# Side-chain substitutions in a minibinder against a fungal AIG2-like domain

A histidine on a strand, just beyond an arginine-bearing loop, marks the site studied here, which also takes in a neighbouring stretch rich in leucine and glutamine. The target was a gamma-glutamylcyclotransferase AIG2-like domain-containing protein from Dothideomycetes, and the binder was a 92-residue miniprotein. All structures and binding outcomes were computed, and none was checked by experiment.

Target sequence: MASYALSIAVFGDGEDPNHRSHWGFLTFMPGSSVGNLLQVQLLSLRGLVYQYEYLTGQPLDSQSCEGRVLLGYIDTSKYHQVVKIISEEPAPRNNRDRCQDWILECVIGLEAEELLPPGTSDWIQDIIGKPSKDVATAVGARWTPNRR

Starting binder sequence: NIEIEVVRFEGRLYAVVYADFDEGETYDEILDEIADELRRRLIELGIIDENAILEVTRYREGDIVYFVIRIYDEDGNLVIIALYEVDVRERR

The two are predicted to dock like this:
């Protein structure tokens, strides 16, 4: 039975307390070297305006990516449902929320639909704002570091 | 007159672009000028070289058009993201 891995890709080390890492969802078939990136892209620093994007053909081991956090596996028959829930979460536009906050809201929605295990949003909330090295420590075996 | 401000935000390098439309200028025309200035300025700063690849994506929300210009090196690595926005009312 084929399944997509659903992960959070972590871009940037996040060591500056004023400049958190960028997060995006990365979906891929295990064994593939590429996947789909589902994210909110900054459009304007004025007002922190973001836009949802679905990007295909994205390398799993990009140079800007520190690593990824495994959330779970999605049966292929449920992939459209996962994408729909993520794509329908309003992108940040309130001059306060950023990409990590949007990721948490998506995880809450997925958990509510039983597409992620109970408690997933709780531990995701606990790692928001952390440097990538602290994320890796907190999530342990769920972490895959970028090999480049 | 095109101005470029380079900043780091959320683990990424951004080039914030400020450019006025000339009367009658199309998006393609100003984007060509912006691309030329981005290449010139970012090469001068040592951020990219002449082999950089630019990909433009356009978004519209109400009266504002947003351009996201992703700039990659020859190997396909994302180097910097340029952001340009225009209020369509300011064109006329």
């Amino acid at each position: 039975m084929a399944s997509y891995a659903l992960s959070i890709a972590v871009f940037g080390d996040g060591e500056d307390p004023n400049h958190r890492s960028h997060w995006g969802f990365l979906t891929f078939m295990p064994g593939s070297s590429v996947g789909n990136l589902l994210q909110v892209q900054l459009l304007s620093l004025r007002g922190l305006v973001y836009q949802y994007e679905y990007l295909t053909g994205q390398p799993l081991d990009s140079q800007s990516c520190e690593g990824r956090v495994l959330l779970g596996y999605i049966d292929t028959s449920k992939y459209h449902q996962v994408v729909k829930i993520i794509s329908e979460e309003p992108a940040p536009r309130n001059n306060r929320d950023r990409c990590q906050d949007w990721i948490l809201e998506c995880v809450i929605g997925l958990e509510a639909e039983e597409l992620l295990p109970p408690g997933t949003s709780d531990w995701i909330q606990d790692i928001i704002g952390k440097p990538s090295k602290d994320v890796a420590t907190a999530v342990g075996a769920r972490w895959t570091p970028n090999r480049r | 007159n095109i101005e470029i401000e380079v900043v780091r935000f959320e683990g990424r390098l951004y080039a914030v672009v400020y450019a006025d439309f000339d009367e009658g200028e199309t998006y393609d025309e100003i984007l060509d000028e912006i691309a030329d200035e981005l290449r010139r300025r970012l090469i001068e700063l040592g951020i990219i070289d002449e082999n950089a690849i630019l990909e433009v994506t356009r978004y519209r929300e109400g009266d504002i058009v947003y351009f996201v210009i992703r700039i990659y090196d020859e190997d396909g690595n994302l180097v910097i993201i340029a952001l340009y926005e225009v209020d369509v009312r300011e064109r006329r």

The starting binder presented five strands and several loops to the target, reaching from the histidine, H22, across Q41, L42 and L43 to E53 and R93. Each step made one substitution in the baseline, the best design up to that point, and was judged against it.

## 1. G11R

Binder G11, in the loop between the first two strands, only grazed target F11, G12 and R20. Replacing it with arginine was predicted to weaken binding greatly. The arginine lay against target G12 and H19 and formed a salt bridge with D13, but binder E10 lost its backbone hydrogen bond to H22, and binder R12 its bonds to Q39 and Q41. The loop probably needed the small size or backbone freedom of glycine.

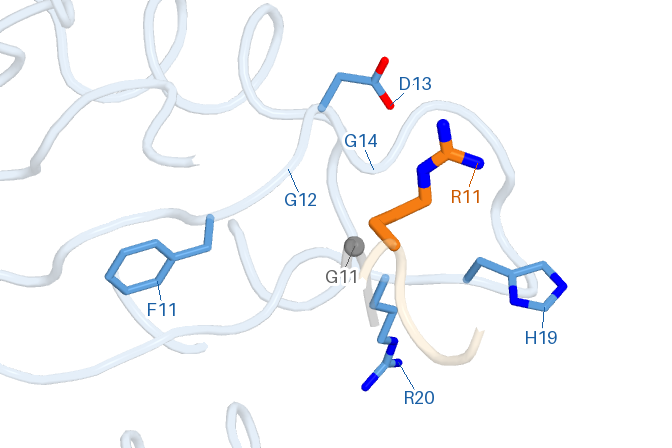
G11R beside target G12, D13 and H19, with the old side chain in gray, the new one in orange and target residues in blue. Throughout, dashed lines are the polar contacts of just the one model drawn; some don't hold up in repeat predictions, and the text doesn't count them.

## 2. Y66M

On the fourth strand, binder Y66 rested against target L43 and S44. Methionine here brought a large predicted weakening of binding. It kept only the L43 contact, and the damage spread: binder Y14 lost its hydrogen bond to Q41, while binder Y59 and E61 no longer lay against E53 and R93. A flexible chain may have supported the surrounding interface less well than a flat, rigid ring.

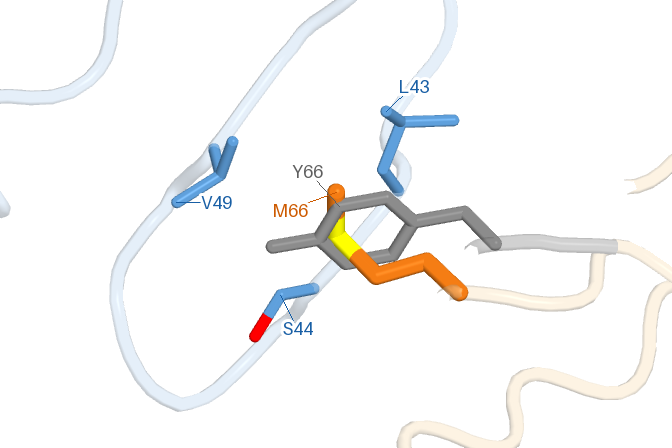
Y66M with target L43, S44 and V49.

## 3. F9W

Binder F9, on the first strand, nestled among target L42, L45, L48 and R98. With tryptophan in its place, predicted binding was essentially unchanged. The larger ring retained those contacts, reached H19 and hydrogen-bonded to Y50, although binder E85 lost its salt bridge with R46. This largely hydrophobic patch seemed to accept either aromatic residue, and F9 was kept.

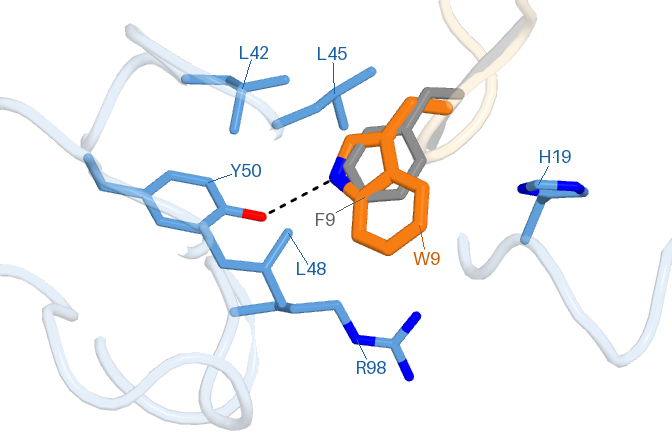
F9W among target H19, L42, L45, L48, Y50 and R98.

## 4. R8Y

The adjacent binder residue, R8, made only glancing contact with target H19. Exchanging it for tyrosine had no appreciable predicted effect on binding. The ring merely brushed target G12 and H19, as suited a peripheral position. The backbone hydrogen bond between binder E10 and H22 disappeared, suggesting that this bond was dispensable by itself.

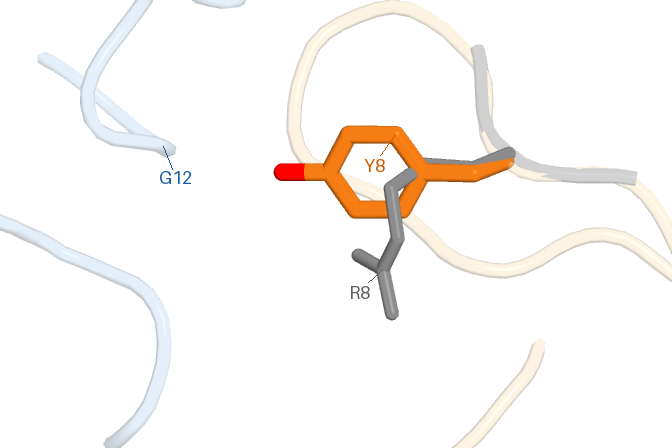
R8Y near target G12.

## 5. E10L

Binder E10, in the loop, lay against target H22, bonded to it through the backbone and hydrogen-bonded to Y50. A leucine substitution was predicted to weaken binding. Leucine shifted to H19 and R98 without making either bond, and binder F9 lost its own contact with R98. These polar, partly basic surroundings probably suited a carboxylate better than a hydrocarbon.

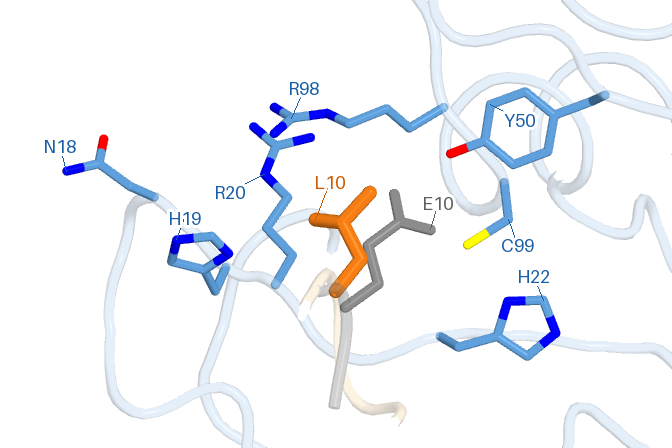
E10L with target H19, H22, Y50 and R98.

## 6. N77H

In another loop, binder N77 touched target Q63 alone. Histidine left predicted binding about where it had been. It met the same glutamine and found no further partner, so the ring apparently offered nothing beyond the amide.

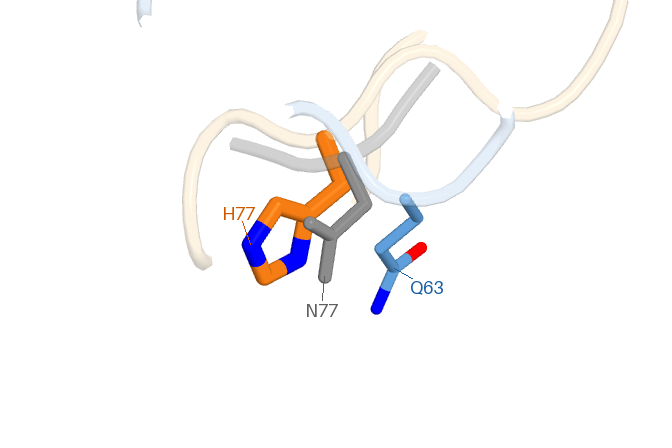
N77H beside target Q63.

## 7. R70L

From the fourth strand, binder R70 hydrogen-bonded to target Q41 and formed a salt bridge with E53. Binding was predicted to weaken when it became leucine. The shorter side chain scarcely reached Q41, binder Y14 lost its bond to that residue, and binder Y59 parted from E53. The arginine had probably organised a polar network that leucine could not join.

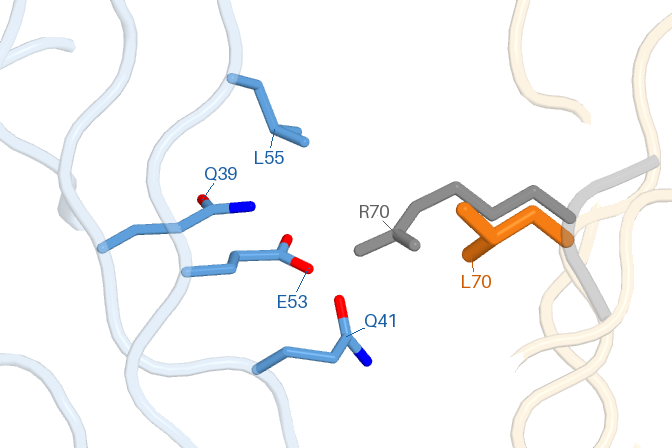
R70L with target Q39, Q41, E53 and L55.

## 8. R12L

Binder R12, on the second strand, leaned on target H22 and hydrogen-bonded to Q39 and Q41. The same arginine-to-leucine exchange was predicted here to leave binding much the same. Leucine preserved the H22 contact and gave up the hydrogen bonds. Those bonds may have been worth little, since polar groups must shed water to form them.

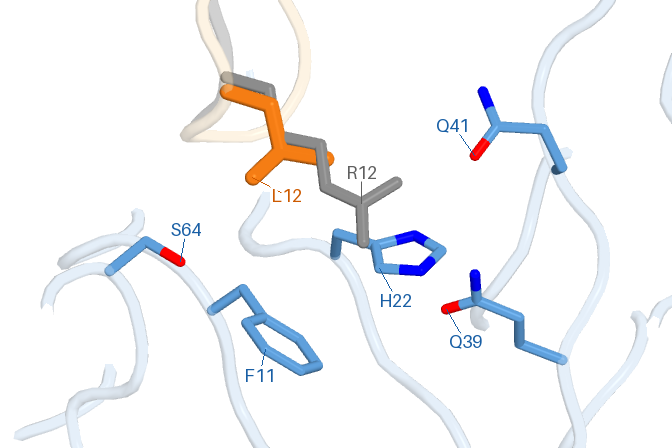
R12L with target H22, Q39 and Q41.

## 9. N77R

This step returned to binder N77 and its contact with target Q63, substituting arginine. Predicted binding neither rose nor fell appreciably. The arginine found no lasting partner on the target, which implied that the Q63 contact contributed little.

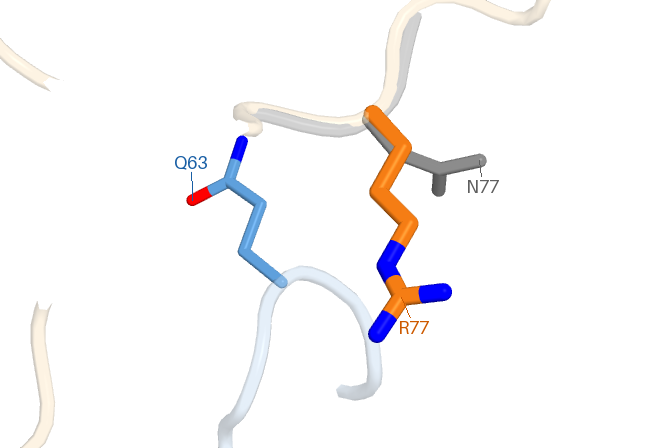
N77R near target Q63.

## 10. Y66I

Binder Y66, lying over target L43 and S44, was next replaced with isoleucine. The substitution was predicted to weaken binding severely. Isoleucine touched only L43, binder L83 drew away from L42, and binder E61 no longer lay against R93. With methionine and isoleucine faring alike, hydrophobicity appeared insufficient, and the breadth of the ring was the likelier requirement.

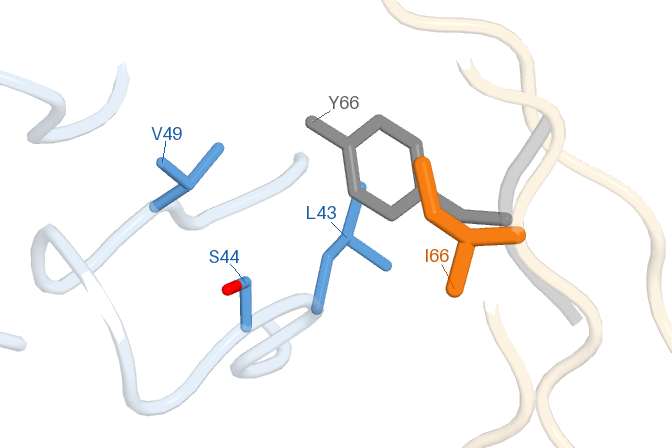
Y66I with target L43, S44 and V49.

## 11. Y59Q

Binder Y59, on the third strand, spanned target L43, Q51 and E53 and hydrogen-bonded to the last. Changing it to glutamine weakened predicted binding. Only the Q51 contact survived. Binder Y66 gained a contact with V49, but binder V68 and R70 lost their hold on Q41. Tyrosine probably fitted because it offered both a ring for the leucine and a hydroxyl for the glutamate.

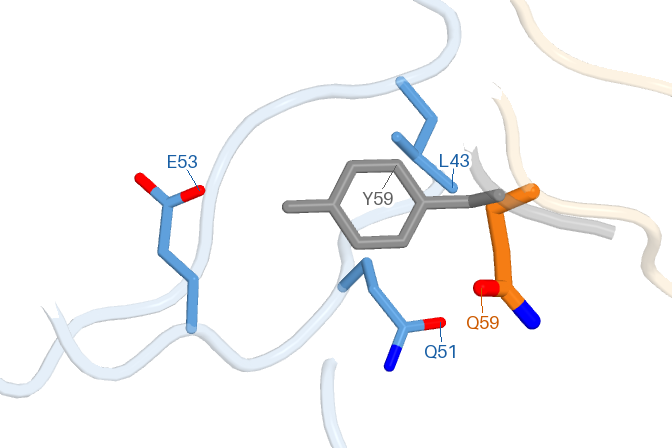
Y59Q with target L43, Q51 and E53.

## 12. D22P

Binder D22 occupied a loop and had no persistent contact with the target. Proline at this position was predicted to strengthen binding, and the variant became the baseline. The proline also stayed clear of the target, so contacts did not explain the gain. Stiffening of the loop was one possible cause.

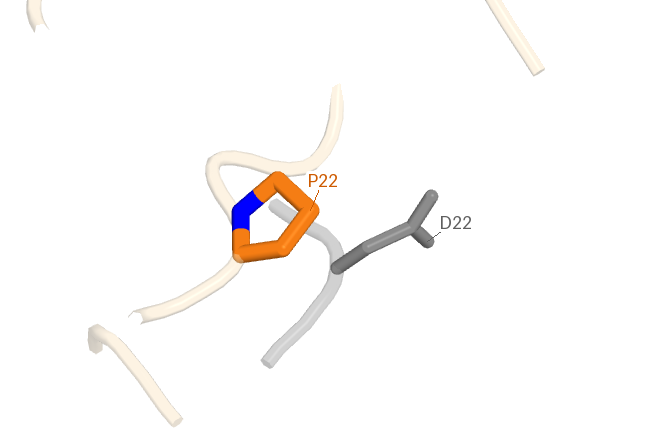
D22P, with no target residue close enough to be shown.

## 13. R12F

Binder R12, still against target H22 and bonded to Q39 and Q41, was changed to phenylalanine. Predicted binding strengthened, and F12 was carried forward alongside P22. The ring gave up the hydrogen bonds but contacted target F11 and S64 as well as H22. Since leucine had reached only H22 and brought no gain, the benefit probably came from a broader aromatic surface meeting the target's own rings.

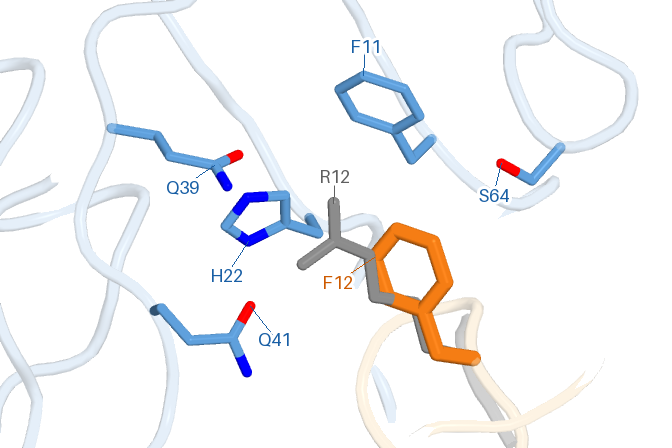
R12F with target F11, H22, Q39, Q41 and S64.

## 14. Y14M

Further along the second strand, binder Y14 hydrogen-bonded to target Q41 and rested on L42. Methionine was predicted to weaken binding, and the tyrosine stayed. The new side chain made no bond to Q41 and only skimmed L42. Losing the ring's cover of the leucine together with the hydroxyl probably accounted for the decline.

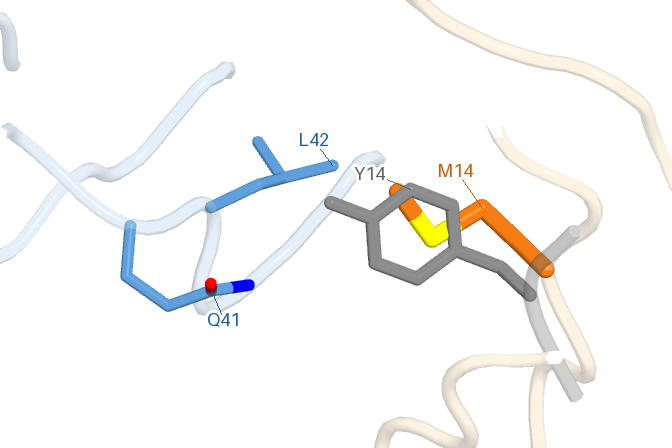
Y14M with target Q41 and L42.

## 15. N77Q

Binder N77, next to target Q63, was lengthened to glutamine. No real change in binding was predicted, and asparagine was retained. The longer amide hydrogen-bonded to the backbone of Q63, but at the rim of the interface such a bond may simply have replaced one to water.

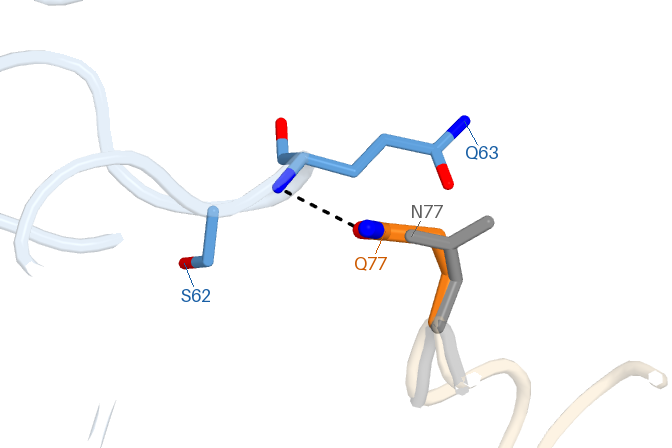
N77Q with target S62 and Q63.

## 16. E61I

On the third strand, binder E61 lay along target R93 and formed a salt bridge with it. The isoleucine substitution was predicted to strengthen binding and joined P22 and F12 in the baseline. Isoleucine kept the R93 contact without the charge pairing and added no new partner, so the contacts gave no clear explanation. Its branched side chain may have stabilised the strand, or suited the nonpolar stem of the arginine.

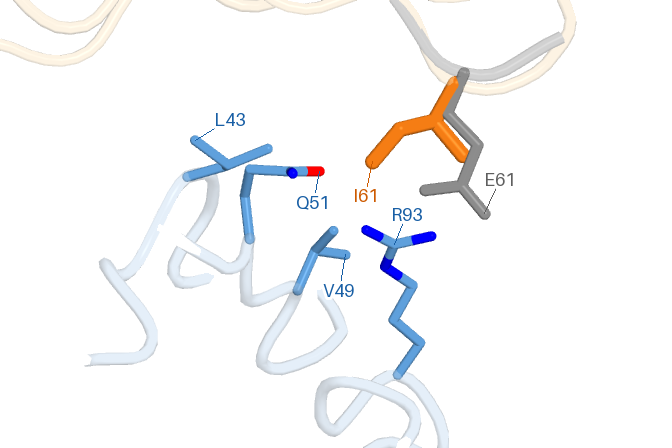
E61I with target L43, V49, Q51 and R93.

## 17. Y66F

Binder Y66, still in contact with target L43 and S44, lost its hydroxyl through a change to phenylalanine. Predicted binding held about level, and the baseline kept tyrosine. Phenylalanine touched only L43, just as methionine and isoleucine had. The missing S44 contact was therefore unlikely to explain their large losses, which pointed instead to the aromatic ring.

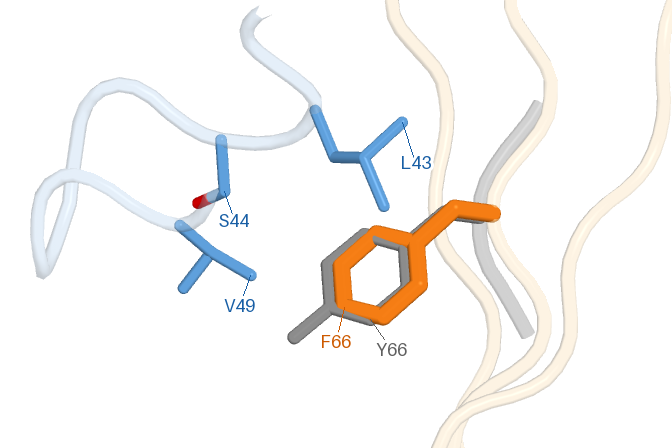
Y66F with target L43, S44 and V49.

## 18. E10D

In the current baseline, binder E10 contacted target H22 and R98 and hydrogen-bonded to Y50. Shortening it to aspartate made little difference to predicted binding, and it was not adopted. Aspartate lay against H19, R20 and R98, formed a salt bridge with R98 and bonded to the R20 backbone. Binder G11 also gained a backbone bond to R20, while binder Y14 lost its bond to Q41. Set beside the leucine result, this suggested that the acidic group mattered more than its exact partners.

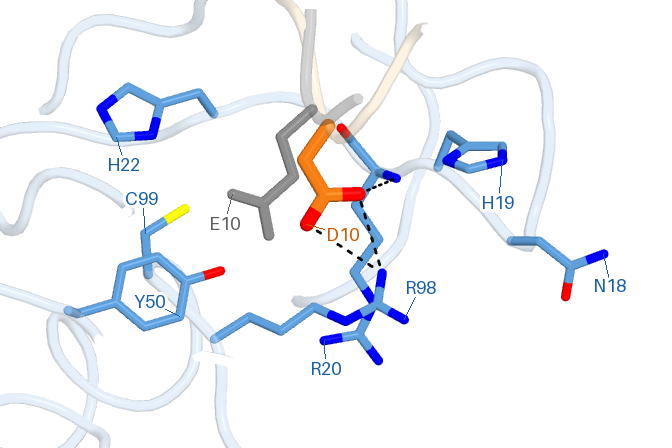
E10D with target H19, R20, H22, Y50 and R98.

## 19. F12Y

Binder F12, set against target F11, H22 and S64, was replaced with tyrosine. The variant was predicted to bind about as well as the baseline, which was left unaltered. Its ring met the same residues, while binder E85 lost its salt bridge with R46. The hydroxyl made no new bond, consistent with the ring supplying the benefit at this position.

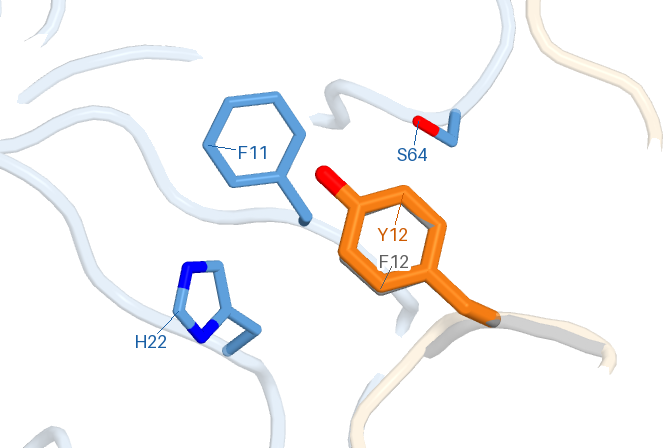
F12Y with target F11, H22 and S64.

## The resulting design

The best design overall carried R12F/D22P/E61I. It was predicted to bind far more strongly than the starting binder, and its interface was modelled with confidence.

Final binder sequence: NIEIEVVRFEGFLYAVVYADFPEGETYDEILDEIADELRRRLIELGIIDENAILEVTRYRIGDIVYFVIRIYDEDGNLVIIALYEVDVRERR

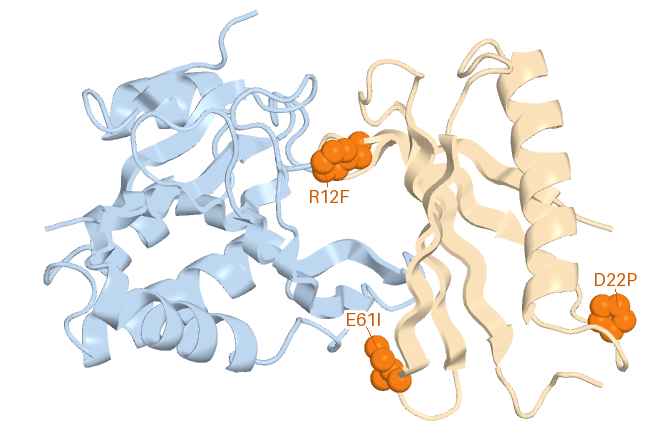
The final complex, with the target in pale blue, the binder in pale orange and the side chains changed by R12F/D22P/E61I as orange spheres.

## What the predictions favoured at this site

The predictions favoured aromatic binder residues over the target's exposed leucines. Position 66 needed a ring against L43, either tyrosine or phenylalanine, and position 9 accepted phenylalanine or tryptophan among L42, L45 and L48. Tyrosines at 14 and 59 suited places where a leucine adjoined a polar partner, Q41 and E53 respectively. At position 12, a ring against target F11 and H22 was preferred to arginine.

Charge was favoured selectively: arginine at binder position 70, facing Q41 and E53, and an acidic residue at 10, near R98. Position 61 did better with isoleucine than with a salt bridge to R93. Glycine was preferred at 11 and proline at 22, away from the interface, while positions 8 and 77 were indifferent to the substitutions tried. Binder V68, L83 and E85 also contacted the target but were never varied.

The changes to avoid, on these predictions, were a bulky residue at binder position 11, non-aromatic replacements at 14, 59 and above all 66, and leucine in place of the charges at 10 and 70. An added hydrogen bond or salt bridge was not, by itself, a reason to expect stronger binding.